Our target is a transcriptional regulator of the TetR family from Ruegeria pomeroyi. The site is a patch of helices and loops that offers a mix of hydrophobic side chains, acidic groups and exposed backbone.

Here is the target: MPTQNRREESAAATRQLLLDAAARMFSQQGFAKTSLSDIAARAGATKGALYHHFSGKEALYASCYEQQAAKVAAIVRAAGTSGDPWQDTLEKCRAFLGCARLRHLNAVPIQEAIIVLGWQRWRELDSAHTMGELELALARLSDAGLLGSFDRRLLADSLFAVLVSAMMTLSESRDRAATEAELMRQLSAFLSGVMSASNRPIESEGT

And here is the starting binder, a nanobody: EVQLVESGGGVVQPGGSLRLSCVASRISIRYRYMAWYRQTPGNQRDWLATIQTDGSTFYADSVKGRFTVSRDNAKNTVYLQMNSLRPEDTALYYCRDYNDNYWGQGTLVTVSS

Modelled complex:
């Protein structure tokens, strides 16, 4: 008979096999066309065993997305640690864009996850991951006096939307290096505009 | 050409004080966010302090309470008053304009007994 510690390790291994199978199938077929029976079969498990770990298809999908989001967030967190809060924020944005090229980090596309889970549930889930990292980066800019009085949660949402659009554009680009450089130049300009907008008097000259 | 020129660096004993100056030319600092950074050999530049256009100041934890940034828009100059200096404050100190990303060439501060 396995020990209690071995039973816990075996259950965790089974759960992970289900997550891996699900992530692959969701990536290949999308949420709607993927069945729980097929996921269980691919993982070498019964549908009953699947329901032991997950309450349904949406719960399994959310777990797949969260596992991916945690890995992306770890990469973003590790980037941009120079101590220059401005440059560090830009390097975190670059690291996020780079994740789009790694199949296991984009197997459950963010755009689909927002549709399947809905904005509120997705935002709550991702606040512990990539959105959380963006909020921390913006807080560091604010602490350094490089960000105006903007609502940081809403600004993080806006910056994330720009980053997702940039990621999709980059994935379709024929000249990836040139496209990435231009996207990073535009991100830098967006952040500079956010810094300047709350403290700069409006120019009256119109030139 | 725009220039930021730092001065006031030198050698000082631990516990001592120095005042750094950053004089800007060919730009007005009046509507600009200005900052001080420092760099030790083999490391990237570290942010120390920011001063906003309205005079509001922000500091890294490592220097808070010991360093004070100020501006004199009429003299087009930013200052860094450094008190209670420690050996780990030994570095090349830089002035930065955030709005157009100009940097000075730096002034050396050495804190040694």
């Amino acid at each position: 008979m396995p020990t209690q510690n071995r039973r816990e390790e075996s259950a965790a291994a089974t759960r992970q096999l289900l997550l891996d199978a699900a992530a692959r199938m969701f990536s290949q077929q999308g949420f709607a066309k993927t069945s729980l029976s097929d996921i269980a079969a691919r993982a070498g498990a019964t549908k009953g065993a699947l329901y032991h770990h997950f309450s349904g298809k949406e719960a399994l999908y959310a777990s797949c997305y969260e596992q991916q989001a945690a890995k992306v967030a770890a990469i973003v967190r590790a980037a941009g640690t120079s101590g220059d809060p401005w440059q560090d924020t830009l390097e975190k944005c670059r690291a996020f864009l780079g994740c789009a090229r790694l199949r296991h980090l984009n197997a459950v596309p963010i755009q689909e996850a927002i549709i399947v889970l809905g904005w509120q549930r997705w935002r709550e889930l991702d606040s512990a991951h990539t959105m959380g990292e963006l909020e921390l980066a913006l807080a560091r800019l604010s602490d350094a006096g490089l960000l105006g009085s903007f609502d940081r949660r809403l600004l993080a949402d806006s910056l994330f939307a720009v980053l997702v659009s940039a990621m999709m554009t980059l994935s379709e680009s024929r000249d990836r290096a040139a496209t990435e450089a231009e996207l990073m130049r535009q991100l830098s300009a967006f952040l500079s505009g956010v810094m300047s907008a709350s403290n700069r008097p409006i120019e009256s000259e119109g030139t | 050409e725009v220039q930021l020129v730092e001065s006031g660096g030198g050698v000082v004993q631990p516990g001592g004080s120095l005042r750094l100056s950053c004089v800007a030319s060919r730009i007005s600092i009046r509507y600009r966010y200005m900052a001080w950074y420092r760099q030790t050999p083999g490391n990237q530049r570290d942010w120390l302090a920011t001063i906003q256009t309205d005079g509001s100041t922000f500091y890294a934890d490592s220097v808070k309470g010991r360093f004070t940034v100020s501006r004199d828009n009429a003299k087009n100059t930013v200052y860094l008053q450094m008190n209670s200096l420690r050996p780990e404050d030994t570095a090349l100190y830089y002035c930065r304009d955030y709005n157009d990303n100009y940097w000075g060439q730096g002034t050396l501060v050495t804190v040694s007994s």

I number residues sequentially along each chain, without an antibody numbering scheme. Every structure and binding outcome here is a model's prediction, and nothing is measured in an assay.

At the start, the binder's Y37 and R96 engage target D84, while its W47, T50, Q52 and F58 gather around target A144 and G145. Binder Y33 and Y98 both rest against target M195. Each candidate is made from the best design so far and compared with it.

## Candidate 1: R96->S + Y98->V

Per the model, R96->S + Y98->V probably lowers affinity for the target. In the binder's CDR3, R96 forms a salt bridge with target D84, and Y98 lies against target L146 and M195. The model cannot place the variant reliably, so we have no new contacts to read. Losing the charge, the bulk or both could be responsible. We keep the starting design.

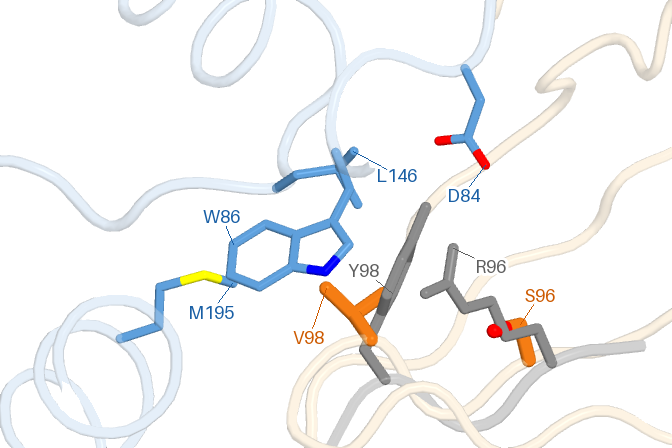
R96->S + Y98->V with target D84, W86, L146 and M195, showing old side chains in gray, new ones in orange and target residues in blue. Here and below, any dashes link polar atoms that lie close in one sampled model; the text goes by what most predictions agree on, which may be fewer bonds.

## Candidate 2: R96->A + Y98->L

The R96->A + Y98->L pair is predicted to reduce affinity. Again, the binding geometry is uncertain. Leucine offers more hydrophobic bulk than valine, but alanine cannot form a salt bridge with target D84. We cannot separate the two effects, and the starting design stays.

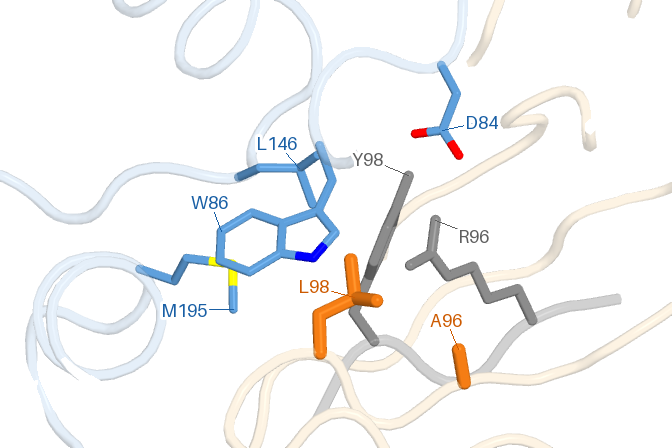
R96->A + Y98->L with target D84, W86, L146 and M195.

## Candidate 3: S56->K

The S56->K variant is predicted to leave this binder better able to bind the target. Neither serine nor lysine at this CDR2 position makes a lasting contact. Elsewhere, binder N99 gains a hydrogen bond to target S196, and binder Q44 stops resting on target S82. These contacts don't clearly explain the gain, but we carry K56 forward.

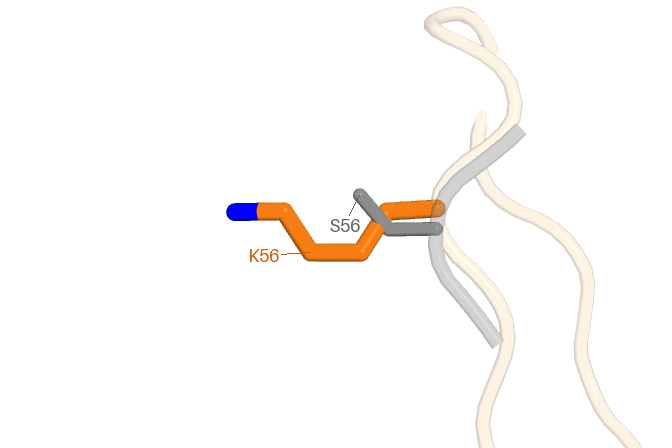
S56->K, with no target residue near enough to draw.

## Candidate 4: Y33->V

Y33->V may render the binder more potent, according to the model. In the best design so far, this CDR1 tyrosine touches target L146, M195 and N199 and hydrogen-bonds to target S198 and N199. Valine keeps only the hydrophobic contact with M195.

But look at the neighbours. Binder Y31 now meets target P201, and binder T53 hydrogen-bonds to the backbone of target N199. My inference is that the smaller side chain lets this target loop settle against the binder. We keep V33.

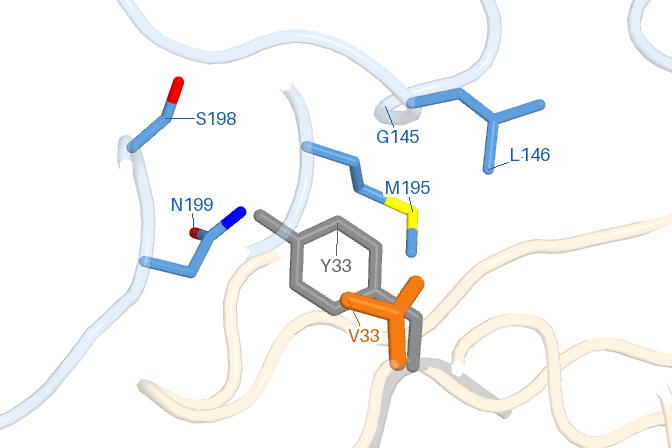
Y33->V with target G145, L146, M195, S198 and N199.

## Candidate 5: Y31->L

Per the model, Y31->L probably does not alter affinity. Leucine gives up the CDR1 tyrosine's contact with target P201, and the hydrogen bond from binder N99 to target S196 also goes. Aromatic rings often sit well against proline, yet this one seems dispensable. We stay with Y31.

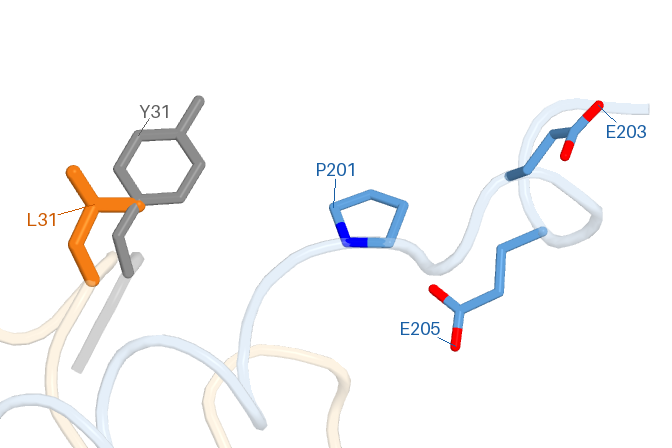
Y31->L with target P201, E203 and E205.

## Candidate 6: R96->K

The R96->K substitution reduces predicted affinity. Arginine forms a salt bridge with target D84, whereas lysine only grazes target D84 and W86. So positive charge alone appears insufficient. Arginine reaches farther, and its flat guanidinium group pairs well with a carboxylate. That also fits the earlier candidates lacking R96, and we retain it.

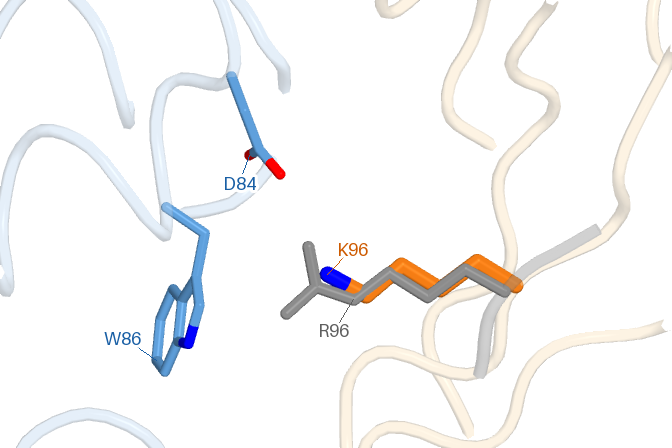
R96->K with target D84 and W86.

## Candidate 7: Y98->D

The Y98->D variant is expected to leave this binder much less able to bind. The tyrosine sits against target W86, L146 and M195, and with aspartate the model finds no dependable bound arrangement. A short, charged side chain probably covers this hydrophobic patch poorly and is costly to strip of water. Y98 stays.

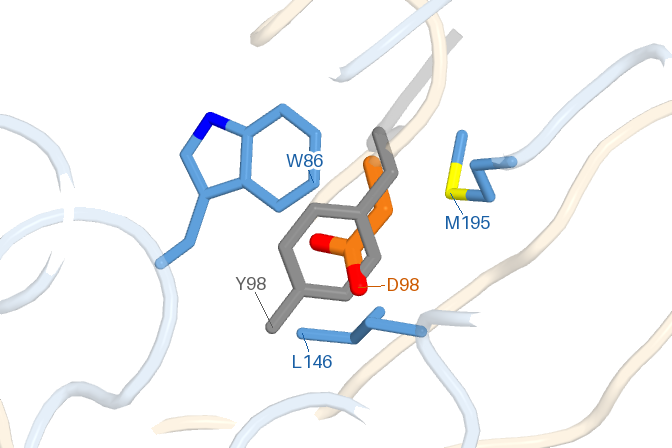
Y98->D, laid onto the earlier design's pose, with target W86, L146 and M195.

## Candidate 8: S28->D

S28->D may leave the binder about equally potent, by the model's estimate. Neither residue at this CDR1 position holds a contact with the target, so the added charge presumably has no partner. We don't adopt it.

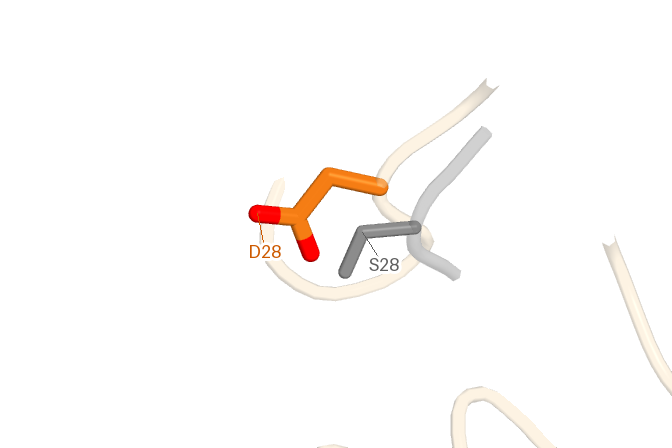
S28->D, with no target residue within drawing range.

## Candidate 9: Q52->R + Y98->M

Per the model, Q52->R + Y98->M probably boosts affinity by a large margin. In CDR2, Q52 hydrogen-bonds to the backbone of target G145. Arginine keeps that bond, lies against G145, and adds hydrogen bonds to target N199 and the backbone of target M195. Its length and multiple donors seem suited to bridging these segments. M98, flexible and hydrophobic, covers target W86, L146 and M195 as tyrosine does.

Farther along, binder R30 meets target P201 and forms a salt bridge with target E203, and binder T53 pairs backbone to backbone with target I202. Binder N99 loses its bond to target S196. The changes arrive together, so neither gets sole credit, and we carry both forward.

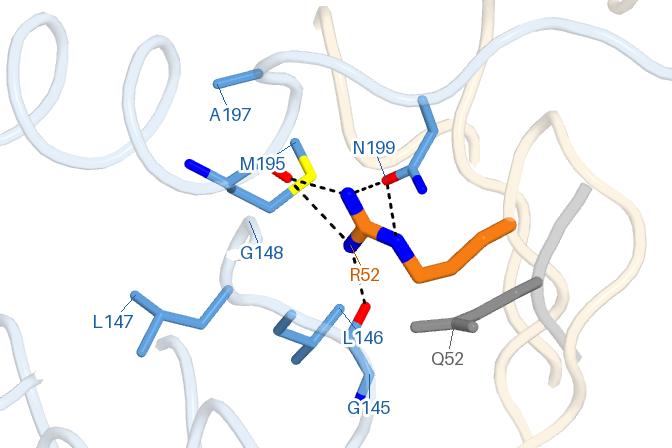
Q52->R with target G145, L146, M195 and N199 among the surrounding residues.

## Candidate 10: F58->Y

The F58->Y substitution is neutral with respect to predicted affinity. Either CDR2 ring lies over target A144 and G145, and the added hydroxyl finds no hydrogen bond to the target. The flat ring is likely what suits these small residues. We keep F58.

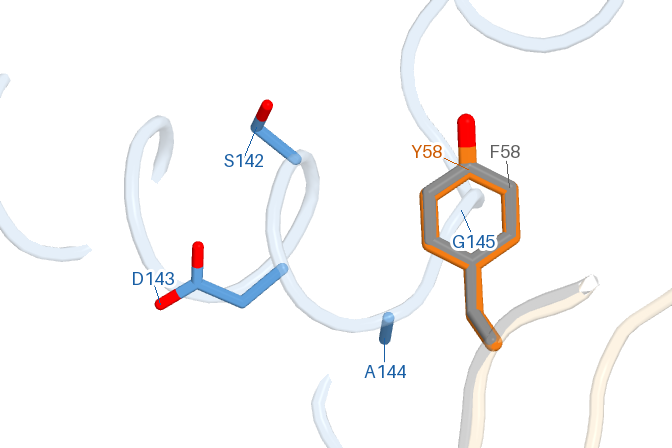
F58->Y with target S142, D143, A144 and G145.

## Candidate 11: G55->T

The G55->T variant is predicted to be about as able to bind. This CDR2 glycine just brushes target I202, and threonine makes no persistent contact. Binder R30 loses target P201 and E203, and binder T53 loses its backbone bond to target I202. That suggests these outer contacts contribute little. G55 remains.

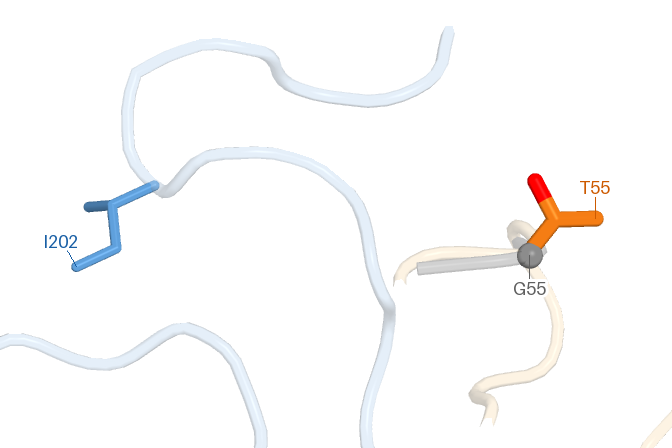
G55->T with target I202.

## Candidate 12: V33->Y

V33->Y may render the binder far less potent, the model says. Valine simply touches target M195. The restored tyrosine contacts target M195 and N199, hydrogen-bonding to N199 and the M195 backbone. Meanwhile, binder R52 loses its bonds to the backbone of target G145 and M195, and binder T50 comes off G145.

The ring appears to compete with R52 for space and partners. Valine also wins alongside Q52, so crowding may matter in both settings. We keep V33.

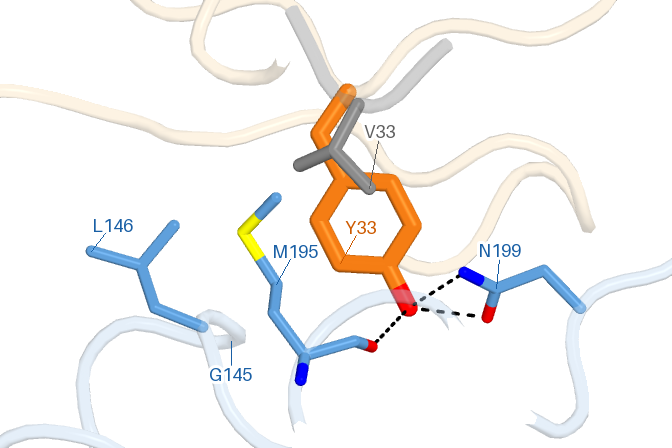
V33->Y with target G145, L146, M195 and N199.

## Candidate 13: T50->I + F58->Y

Per the model, T50->I + F58->Y probably lowers affinity sharply. In CDR2, T50 hydrogen-bonds to the backbone of target A144 and rests against target G145. Isoleucine has no hydroxyl and contacts target L146 instead. Y58 keeps the ring's contacts, and binder W47 gains a bond to the backbone of target G83.

Since F58->Y alone is neutral, suspicion falls on T50->I, which plausibly adds too much bulk and leaves target backbone without a partner. We take neither change.

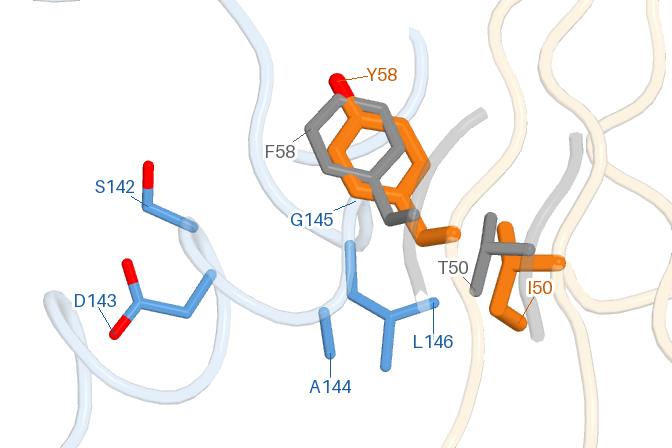
T50->I + F58->Y with target S142, D143, A144, G145 and L146.

## Candidate 14: Y31->E + N99->H

The Y31->E + N99->H pair leaves predicted affinity about the same. Glutamate loses the tyrosine's contact with target P201. In CDR3, N99 only skims target S192, M195 and S196, while histidine settles against M195. Binder Q44 regains target S82, but binder R30 and T53 lose their contacts with target P201, I202 and E203. Gains and losses may cancel, or all may be minor. We adopt neither change.

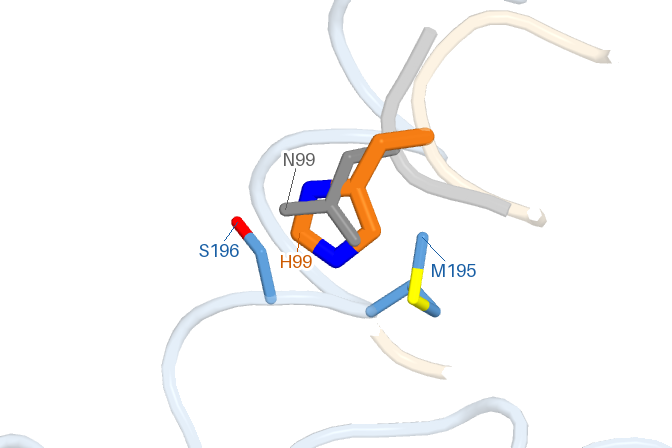
N99->H with target M195 and S196.

## Candidate 15: T53->V

The T53->V variant is expected to be about as able to bind. This CDR2 threonine hydrogen-bonds to the backbone of target N199 and I202. Valine, similar in shape but nonpolar, only grazes I202, and binder framework residue R71 loses its contact with that residue. These bonds may be exposed enough for water to replace them cheaply. T53 stays.

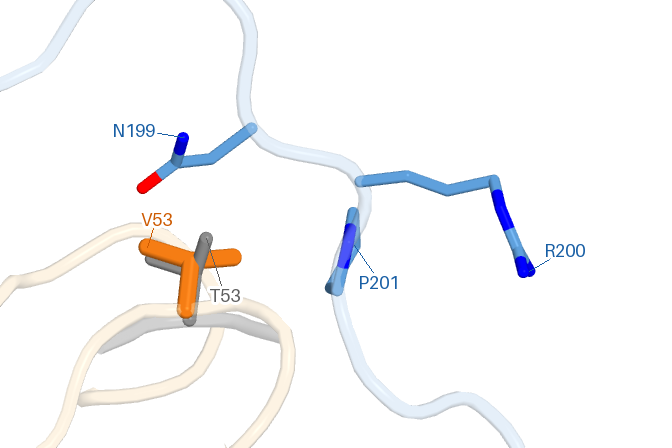
T53->V with target N199, R200 and P201.

## The design we end with

The best design overall is candidate 9, carrying Y33->V + Q52->R + S56->K + Y98->M. It is predicted to bind far better than the start, and the model is confident in its interface.

Here is its sequence: EVQLVESGGGVVQPGGSLRLSCVASRISIRYRVMAWYRQTPGNQRDWLATIRTDGKTFYADSVKGRFTVSRDNAKNTVYLQMNSLRPEDTALYYCRDMNDNYWGQGTLVTVSS

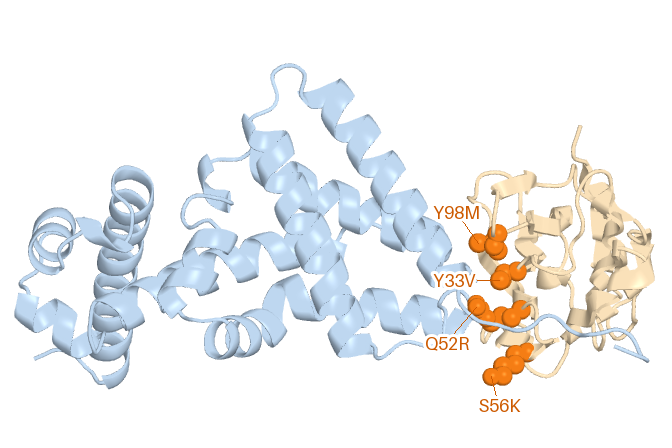
The final complex, with the target in pale blue, the binder in pale orange and side chains that differ from the start as orange spheres.

So what does this target want? The predictions favor arginine at binder position 96 for target D84, and a sizeable hydrophobic residue at 98, methionine or tyrosine, for target W86, L146 and M195. At the target's A144 and G145 loop, they favor a small hydrogen-bonding threonine at binder 50 and accept either aromatic ring tried at 58. Binder Y37 and W47 also contribute contacts, though neither is varied here.

They favor arginine at binder 52, tested only together with M98, with a compact valine at 33 to leave it room. K56 helps for unclear reasons, and the outer contacts with target P201 through E203 look negotiable. What they advise against in the binder is tyrosine at 33, lysine at 96, aspartate at 98 and, most likely, isoleucine at 50.